Q: The target is a DUF2007 domain-containing protein, and the binder is a nanobody of 123 residues.

Target: MQMQDENFSVIYSGNIVQVDFIKSVLEGSGIQCVLQDEYLGRMRPYAVPGGIKVLVPNADVDKARRIVEDFIKDSTA

Starting design: QVQLVETGGGLVQAGGSLRLSCVASGGTFRILAAGWFRQAPGKERDFVAGILWRSGTTYYQDSVKGRFTISRDNAKNTVYLQMNSLKPEDTAVYYCKAAVTLLDEGNTEVLVWGRGTLVTVSS

Predicted structure:
Amino acid sequence: MQMQDENFSVIYSGNIVQVDFIKSVLEGSGIQCVLQDEYLGRMRPYAVPGGIKVLVPNADVDKARRIVEDFIKDSTA
Amino acid sequence: QVQLVETGGGLVQAGGSLRLSCVASGGTFRILAAGWFRQAPGKERDFVAGILWRSGTTYYQDSVKGRFTISRDNAKNTVYLQMNSLKPEDTAVYYCKAAVTLLDEGNTEVLVWGRGTLVTVSS
């Protein structure tokens, strides 16, 4: 998105596999979730420069970031 | 390559319990995260529960909190779903899903789905 959505914030960026899991958890937790570059990520075999971005409403950012931090911490050695 | 196989589905009375198992096998891989999803007739596949593999951190859909417990056994590459206090609304095909790294394929990350196991909760 060239123009930032005033009501949404990016909370994660990753490949389609990572993003898919995070999106599932966020939506299962009642958080609306929008993917930037979804068509490019789904139609390309896995690689998008800068990654696929996950956006959530500003009201849910704190809760969503907590989930994302858990995922990042778990994924890194 | 990596396959997920669910077991433990069946017919149970409302108020009863079932335990689902999902075993990952095939090739050389590392599980990053796993989860359970369900699809009732005429509905989309919905998230039920998820688990981060290293920490064991869990997440639940609101409608199953307190009734369902996801867990995993690292040594067996197995994820479980303990379902207690089952309701007719829980009737669905339950699918296991995992995010894995394929260690024998250049550390490629993939999503894998199981074939599903039917859970029917009768009144």
């Amino acid at each position: 998105m060239q123009m930032q959505d005033e009501n949404f914030s990016v909370i994660y960026s990753g490949n389609i596999v990572q993003v898919d899991f995070i999106k599932s958890v966020l939506e299962g937790s009642g958080i609306q979730c929008v993917l930037q570059d979804e068509y490019l990520g789904r139609m390309r075999p896995y690689a998008v420069p800068g990654g696929i971005k996950v956006l959530v409403p500003n009201a849910d950012v704190d809760k969503a970031r907590r989930i994302v931090e858990d995922f990042i911490k778990d994924s890194t050695a | 390559q990596v396959q997920l196989v669910e077991t433990g589905g069946g017919l149970v009375q409302a108020g009863g319990s079932l335990r689902l198992s999902c075993v990952a096998s095939g090739g050389t891989f590392r599980i990053l995260a796993a989860g359970w999803f369900r699809q009732a007739p005429g509905k989309e596949r919905d998230f039920v529960a998820g688990i981060l593999w290293r920490s064991g951190t869990t997440y639940y859909q609101d409608s199953v909190k307190g009734r369902f417990t996801i867990s995993r056994d690292n040594a067996k590459n197995t994820v479980y779903l303990q379902m207690n206090s089952l309701k007719p609304e829980d009737t669905a095909v339950y699918y296991c899903k995992a995010a894995v790294t394929l260690l024998d394929e250049g550390n490629t990350e993939v999503l894998v789905w199981g074939r599903g196991t039917l859970v029917t909760v009768s009144s």

How does this design sit on the target?

A: Every structure and every effect on binding here is computed, not measured. Numbering runs sequentially along each chain, without an antibody scheme.

The nanobody covers a mostly helical surface. Its A33, in CDR1, and L52, in CDR2, meet target F21, and L52 also reaches target D70, F71 and D74. Binder Y59 lies against target V25 and I67 and hydrogen-bonds to D70, while the backbone of binder residues 53 to 55 bonds to target D74. Framework F37 and F47 rest on target S24. In CDR3, K97 forms a salt bridge with target D20, and E109 and L111 touch target V17.

Q: What is the predicted binding consequence of V110→L?

A: Essentially unaltered binding. This CDR3 position only grazes target V17 with either side chain, so the larger leucine appears to add little. The starting design remains the parent, the design on which changes are made.

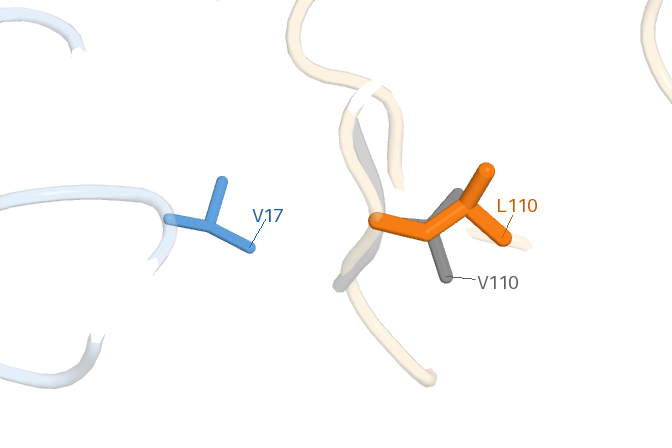
V110→L near target V17, with the old side chain gray, the new one orange and the target blue. Only one of the repeated predictions is pictured each time, with dashes for its possible hydrogen bonds; some don't hold up in repeat predictions, and the text doesn't count them.

Q: Does R54→N/S55→R raise, lower or preserve predicted binding?

A: It raises it, and this variant becomes the parent. In CDR2, R54 lay against target D74 and A77 and bonded to the backbone of T76; N54 bonds to the backbone of D74 instead. Binder R55 gives up serine's side-chain bond to target D74, but rests along K73 and D74 and bonds to the K73 backbone. A positive charge there may suit the nearby aspartate, though neither change can be credited alone.

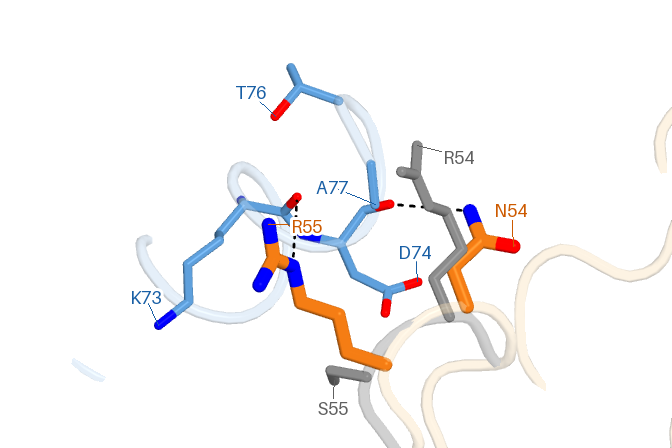
R54→N/S55→R with target K73, D74, T76 and A77.

Q: Is the N54→F variant expected to hold the target more tightly?

A: Seemingly not; its predicted grip loosens, so N54 stays. Phenylalanine keeps the main-chain bond to target D74 and leans on D74 and A77, but loses asparagine's side-chain bond. A nonpolar ring may be poorly suited to this polar end of the helix.

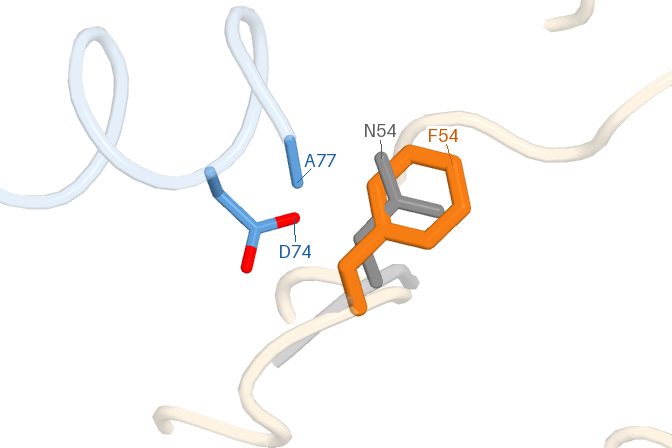
N54→F with target D74 and A77.

Q: Would T57→N strengthen the modelled grip?

A: No, predicted binding stays roughly where it was. Both small polar side chains touch target D70 from CDR2, and asparagine finds no new partner. The parent keeps T57.

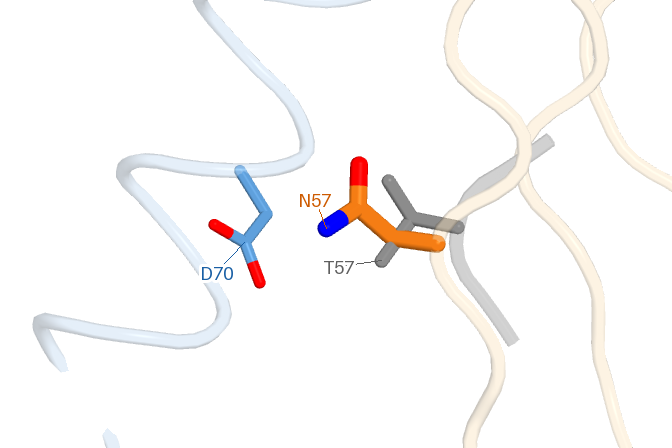
T57→N beside target D70.

Q: Summarise what L111→V does to computed binding.

A: It is predicted to be about the same. In CDR3, leucine touches target V17 and D20, whereas the shorter valine reaches only V17, which suggests that leucine's contact with D20 contributes little. The change is not kept.

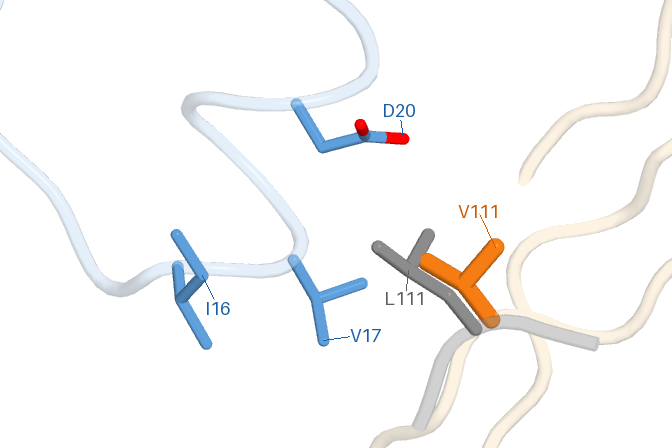
L111→V with target I16, V17 and D20.

Q: Indicate whether L111→D raises, lowers or preserves predicted binding.

A: It raises it, and D111 is carried forward. Aspartate still touches target V17, but puts a negative charge near target D20, and binder K97 loses its salt bridge to that residue. Elsewhere, framework D62 gains a backbone-to-backbone hydrogen bond with target G28, and binder E109 gains a bond to target Q18. Those gains may outweigh the repulsion, but the local contacts do not explain the improvement.

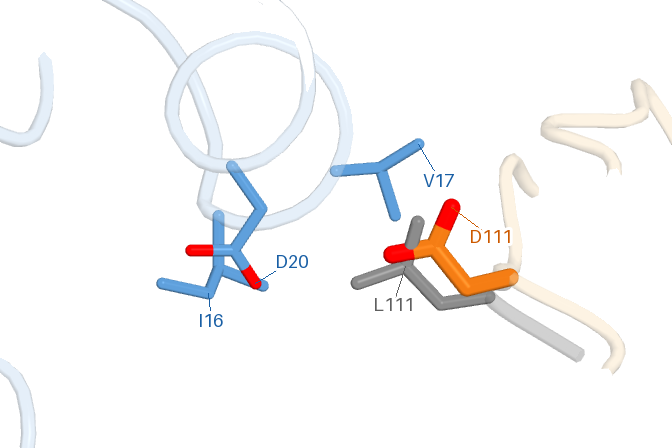
L111→D with target I16, V17 and D20.

Q: Does the W53→K variant hold on more tightly in the prediction?

A: Seemingly not; its modelled grip loosens, and W53 stays. The backbone bond from this CDR2 position to target D74 disappears, leaving lysine with only a glancing contact. Binder L52 and Y59 both lose target D70, although binder N54, Y59 and D62 pick up contacts with target D74, F21 and S29, respectively. Tryptophan may help hold the loop in shape.

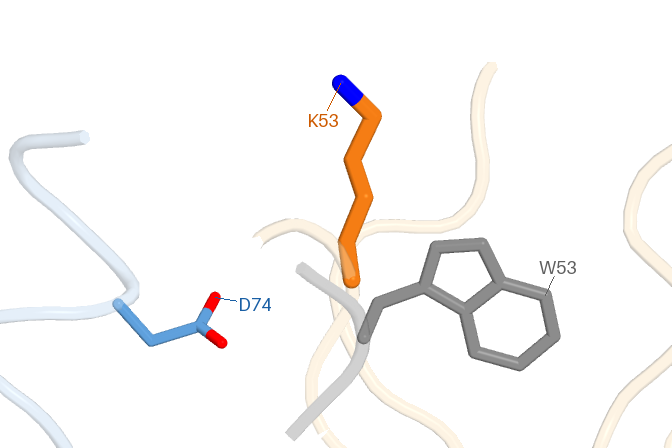
W53→K near target D74.

Q: Would A33→T be expected to strengthen the grip?

A: Yes, it strengthens predicted binding, and T33 joins the parent. Like alanine, threonine meets target F21, while binder E109 loses its bond to target Q18. The somewhat larger side chain may fill the space beside the aromatic ring more snugly, though it gains no new partner.

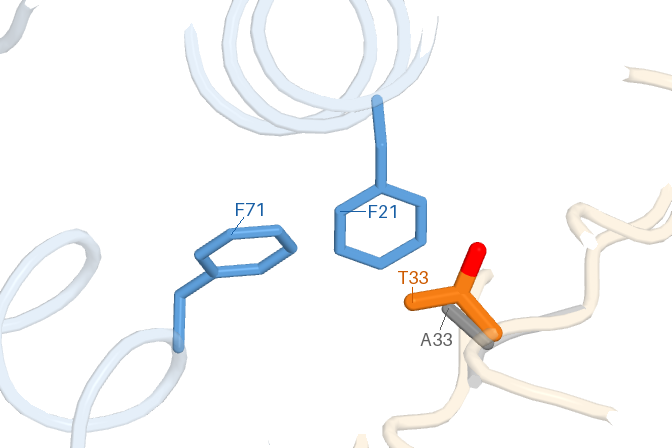
A33→T with target F21 and F71.

Q: What does L32→S mean for predicted binding?

A: Little difference, so L32 stays. Either residue at this CDR1 position scarcely reaches target D74. The neighbouring binder T33 gains a contact with target F71, without evident benefit.

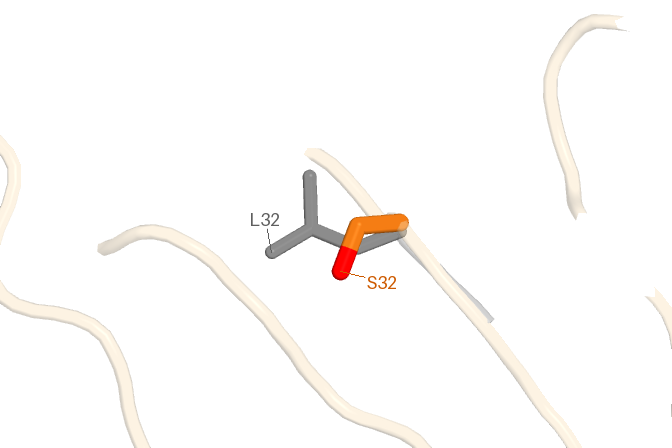
L32→S, with no target residue near enough to be drawn.

Q: Does Y59→D raise, lower or preserve modelled binding?

A: It lowers it sharply in the prediction, and Y59 is retained. Tyrosine spans target V25, I67 and D70 and hydrogen-bonds to D70. The variant cannot be placed reliably on the target, so its contacts are unknown. Plausibly, aspartate both uncovers a hydrophobic patch and brings a repelling charge toward target D70.

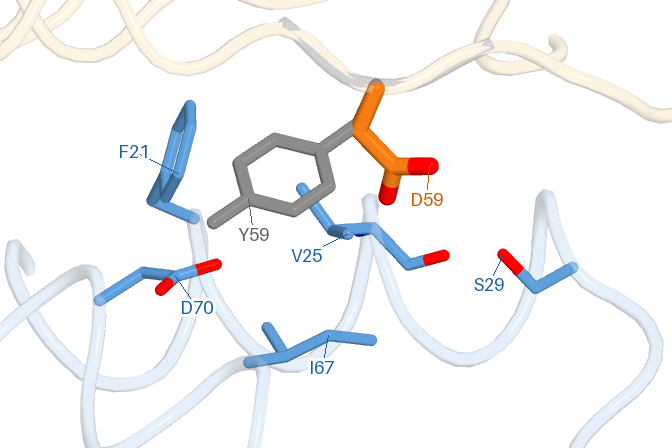
Y59→D laid onto the parent's pose, with target F21, V25, S29, I67 and D70.

Q: Is the T33→K/L52→I variant predicted to hold on more tightly?

A: Seemingly not; its computed grip loosens greatly, and neither change is kept. Binder K33 reaches target F71 as well as F21, but I52 loses leucine's contacts with target F21 and D70, keeping F71 and D74. Binder N54 and R55 also lose their hydrogen bonds to target D74. Either a charge beside aromatic rings or isoleucine's different branching could unsettle CDR2; this variant cannot separate them.

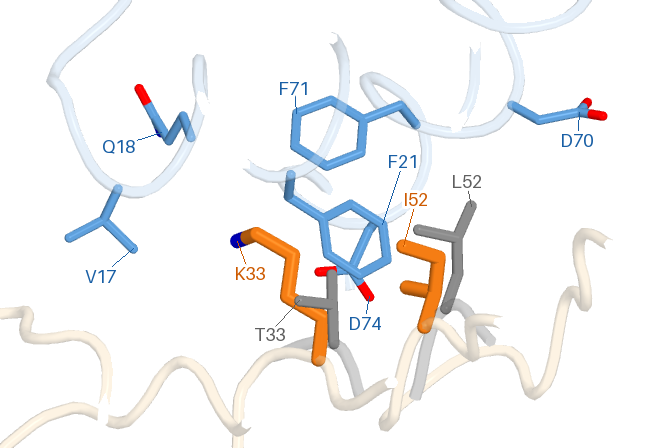
T33→K/L52→I with target V17, Q18, F21, D70, F71 and D74.

Q: Would T33→H strengthen the computed grip?

A: No, predicted binding stays about level, and T33 remains. Histidine keeps target F21 and adds F71, while binder Y59 gains target F21 and binder Q61 gains target G28. The position seems to have room for a ring, but extra contacts need not make a better design.

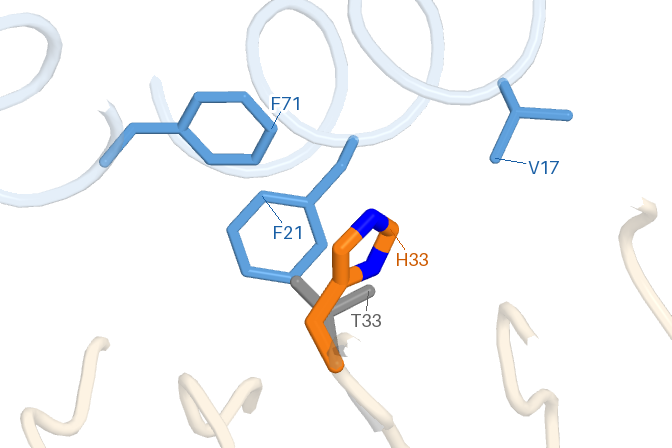
T33→H with target V17, F21 and F71.

Q: Summarise the predicted effect of L52→R/Y59→W.

A: Reduced binding in the model, so the parent stands. Binder W59 adds target F21 and F71 to tyrosine's contacts but lacks its hydrogen bond to D70. Binder R52 keeps target F71 and D74 and loses F21 and D70. Binder R55 and D111 also let go of target K73 and V17, respectively, while binder Q61 gains target G28. The charged arginine may fit the aromatic patch poorly, but tryptophan could equally be responsible.

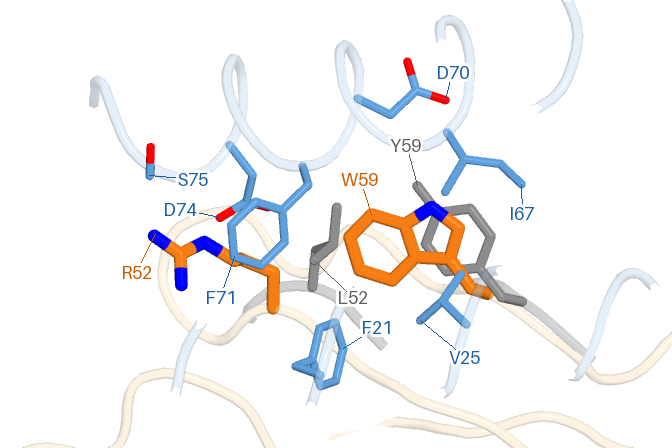
L52→R/Y59→W with target F21, V25, I67, D70, F71, D74 and S75.

Q: Is N54→R/R55→S expected to raise, lower or preserve binding?

A: It is expected to preserve it, and the parent is unchanged. Binder R54 again lies against target D74 and A77, and S55 trades arginine's hold on target K73 for a side-chain bond to D74. Binder T57 loses target D70, and binder Q61 gains target G28. This restores the starting pair without undoing the earlier gain, so its effect may depend on the rest of the design, which now includes T33 and D111.

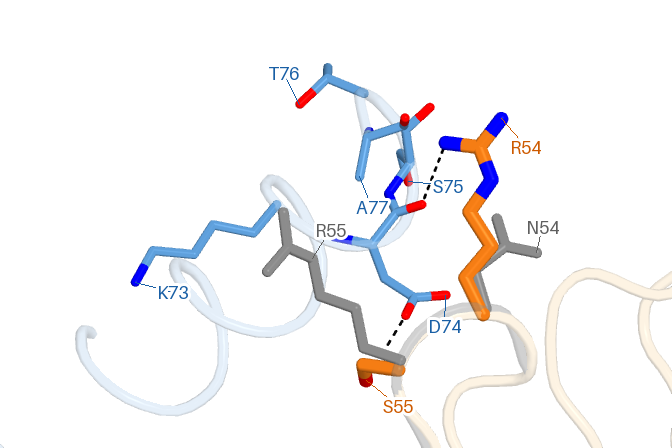
N54→R/R55→S with target K73, D74, S75, T76 and A77.

Q: Does the N54→T variant hold on more tightly in the model?

A: Seemingly not; its predicted grip stays similar, and N54 is kept. Threonine retains the main-chain bond to target D74 but loses asparagine's side-chain bond, and binder R55 loses its bond to target K73. Those bonds look dispensable, so a missing bond alone is unlikely to explain the result with phenylalanine.

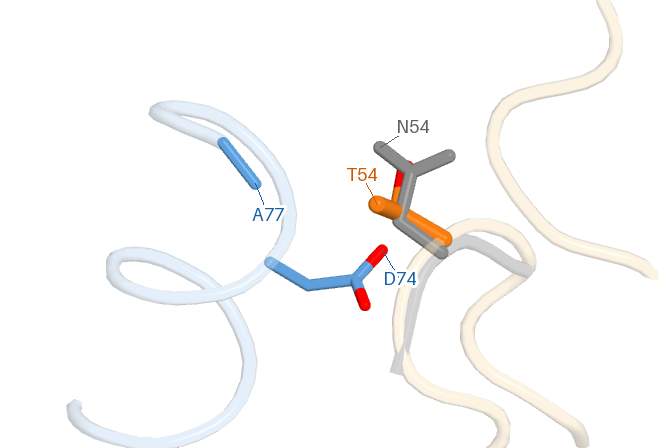
N54→T with target D74 and A77.

Q: Would L52→F/G56→T strengthen the predicted grip?

A: No, it greatly weakens the modelled grip, and both changes are dropped. Binder F52 touches the same target residues as leucine, and T56, like glycine, only brushes target D74. Binder Y59 no longer rests against target D70, while binder T33 gains target F71. These small shifts do not explain so large a loss. The ring may crowd the site, or CDR2 may need glycine's backbone flexibility.

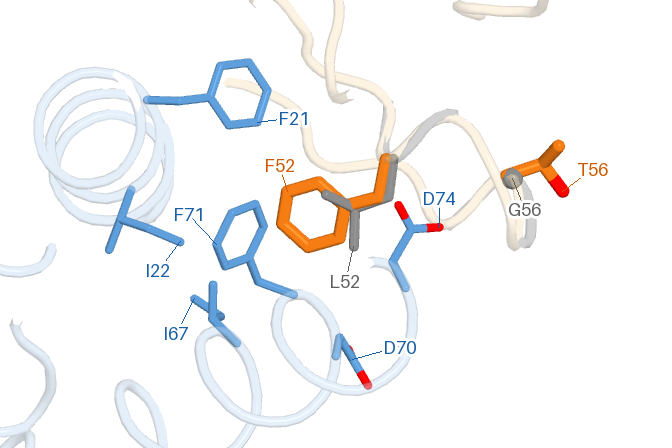
L52→F/G56→T with target F21, I22, I67, D70, F71 and D74.

Q: What is the computed binding consequence of R55→S?

A: Roughly unaltered predicted binding, so R55 stays. Serine gives up target K73 but bonds to target D74 through both side chain and backbone. Binder T33 and Q61 gain target F71 and G28, respectively, and binder T57 loses target D70. The backbone bond, which both residues make, may matter more than arginine's charge.

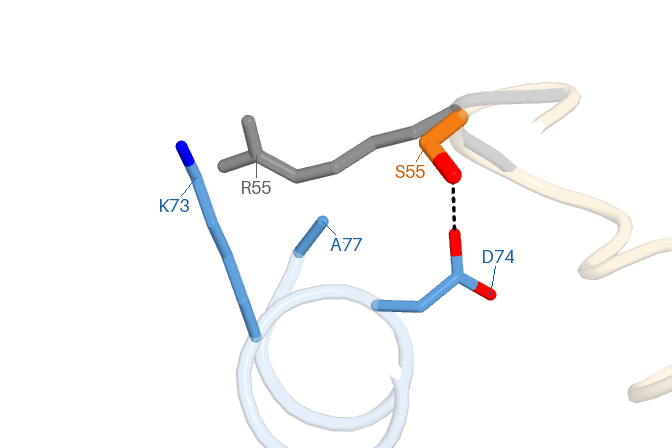
R55→S with target K73, D74 and A77.

Q: Which design comes out best overall?

A: The one carrying A33→T/R54→N/S55→R/L111→D. It is predicted to bind far better than the starting design, and its interface is modelled with confidence.

Final design: QVQLVETGGGLVQAGGSLRLSCVASGGTFRILTAGWFRQAPGKERDFVAGILWNRGTTYYQDSVKGRFTISRDNAKNTVYLQMNSLKPEDTAVYYCKAAVTLLDEGNTEVDVWGRGTLVTVSS

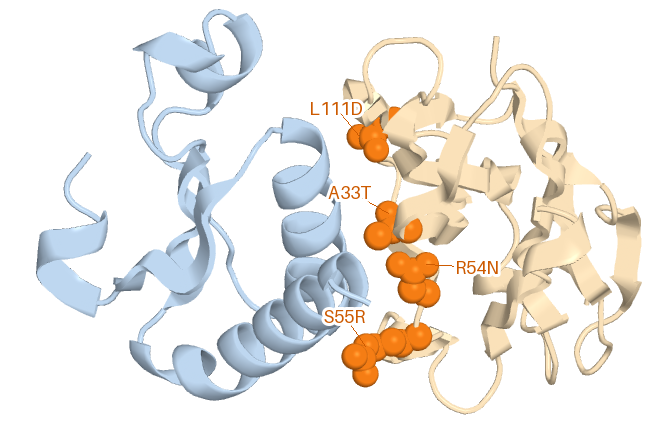
The whole final complex, with the target pale blue, the binder pale orange and the side chains that differ from the start as orange spheres.

Q: What does this target want from a binder?

A: The predictions favor hydrophobic cover over target F21, V25, I67 and F71, bordered by hydrogen bonds to target D70 and D74. On the binder, that means tyrosine at 59, offering both a ring and a hydroxyl, and leucine at 52, although its replacements all come paired with other changes. Position 33 does better with threonine than alanine, and histidine is comparable to threonine. Framework F37 and F47 sit against target S24, with no alternatives tested.

They also favor keeping the CDR2 backbone bonded to target D74, with W53 and possibly G56 supporting the loop. Binder position 54 accepts asparagine, threonine or, alongside S55, arginine, and 55 accepts arginine or serine. Aspartate is favored at binder 111 despite the nearby like charge, while 32, 57 and 110 are indifferent to the changes tried.

The binder changes to avoid, on these predictions, are aspartate at 59, lysine at 53, phenylalanine at 54, and the pairs T33→K/L52→I, L52→R/Y59→W and L52→F/G56→T.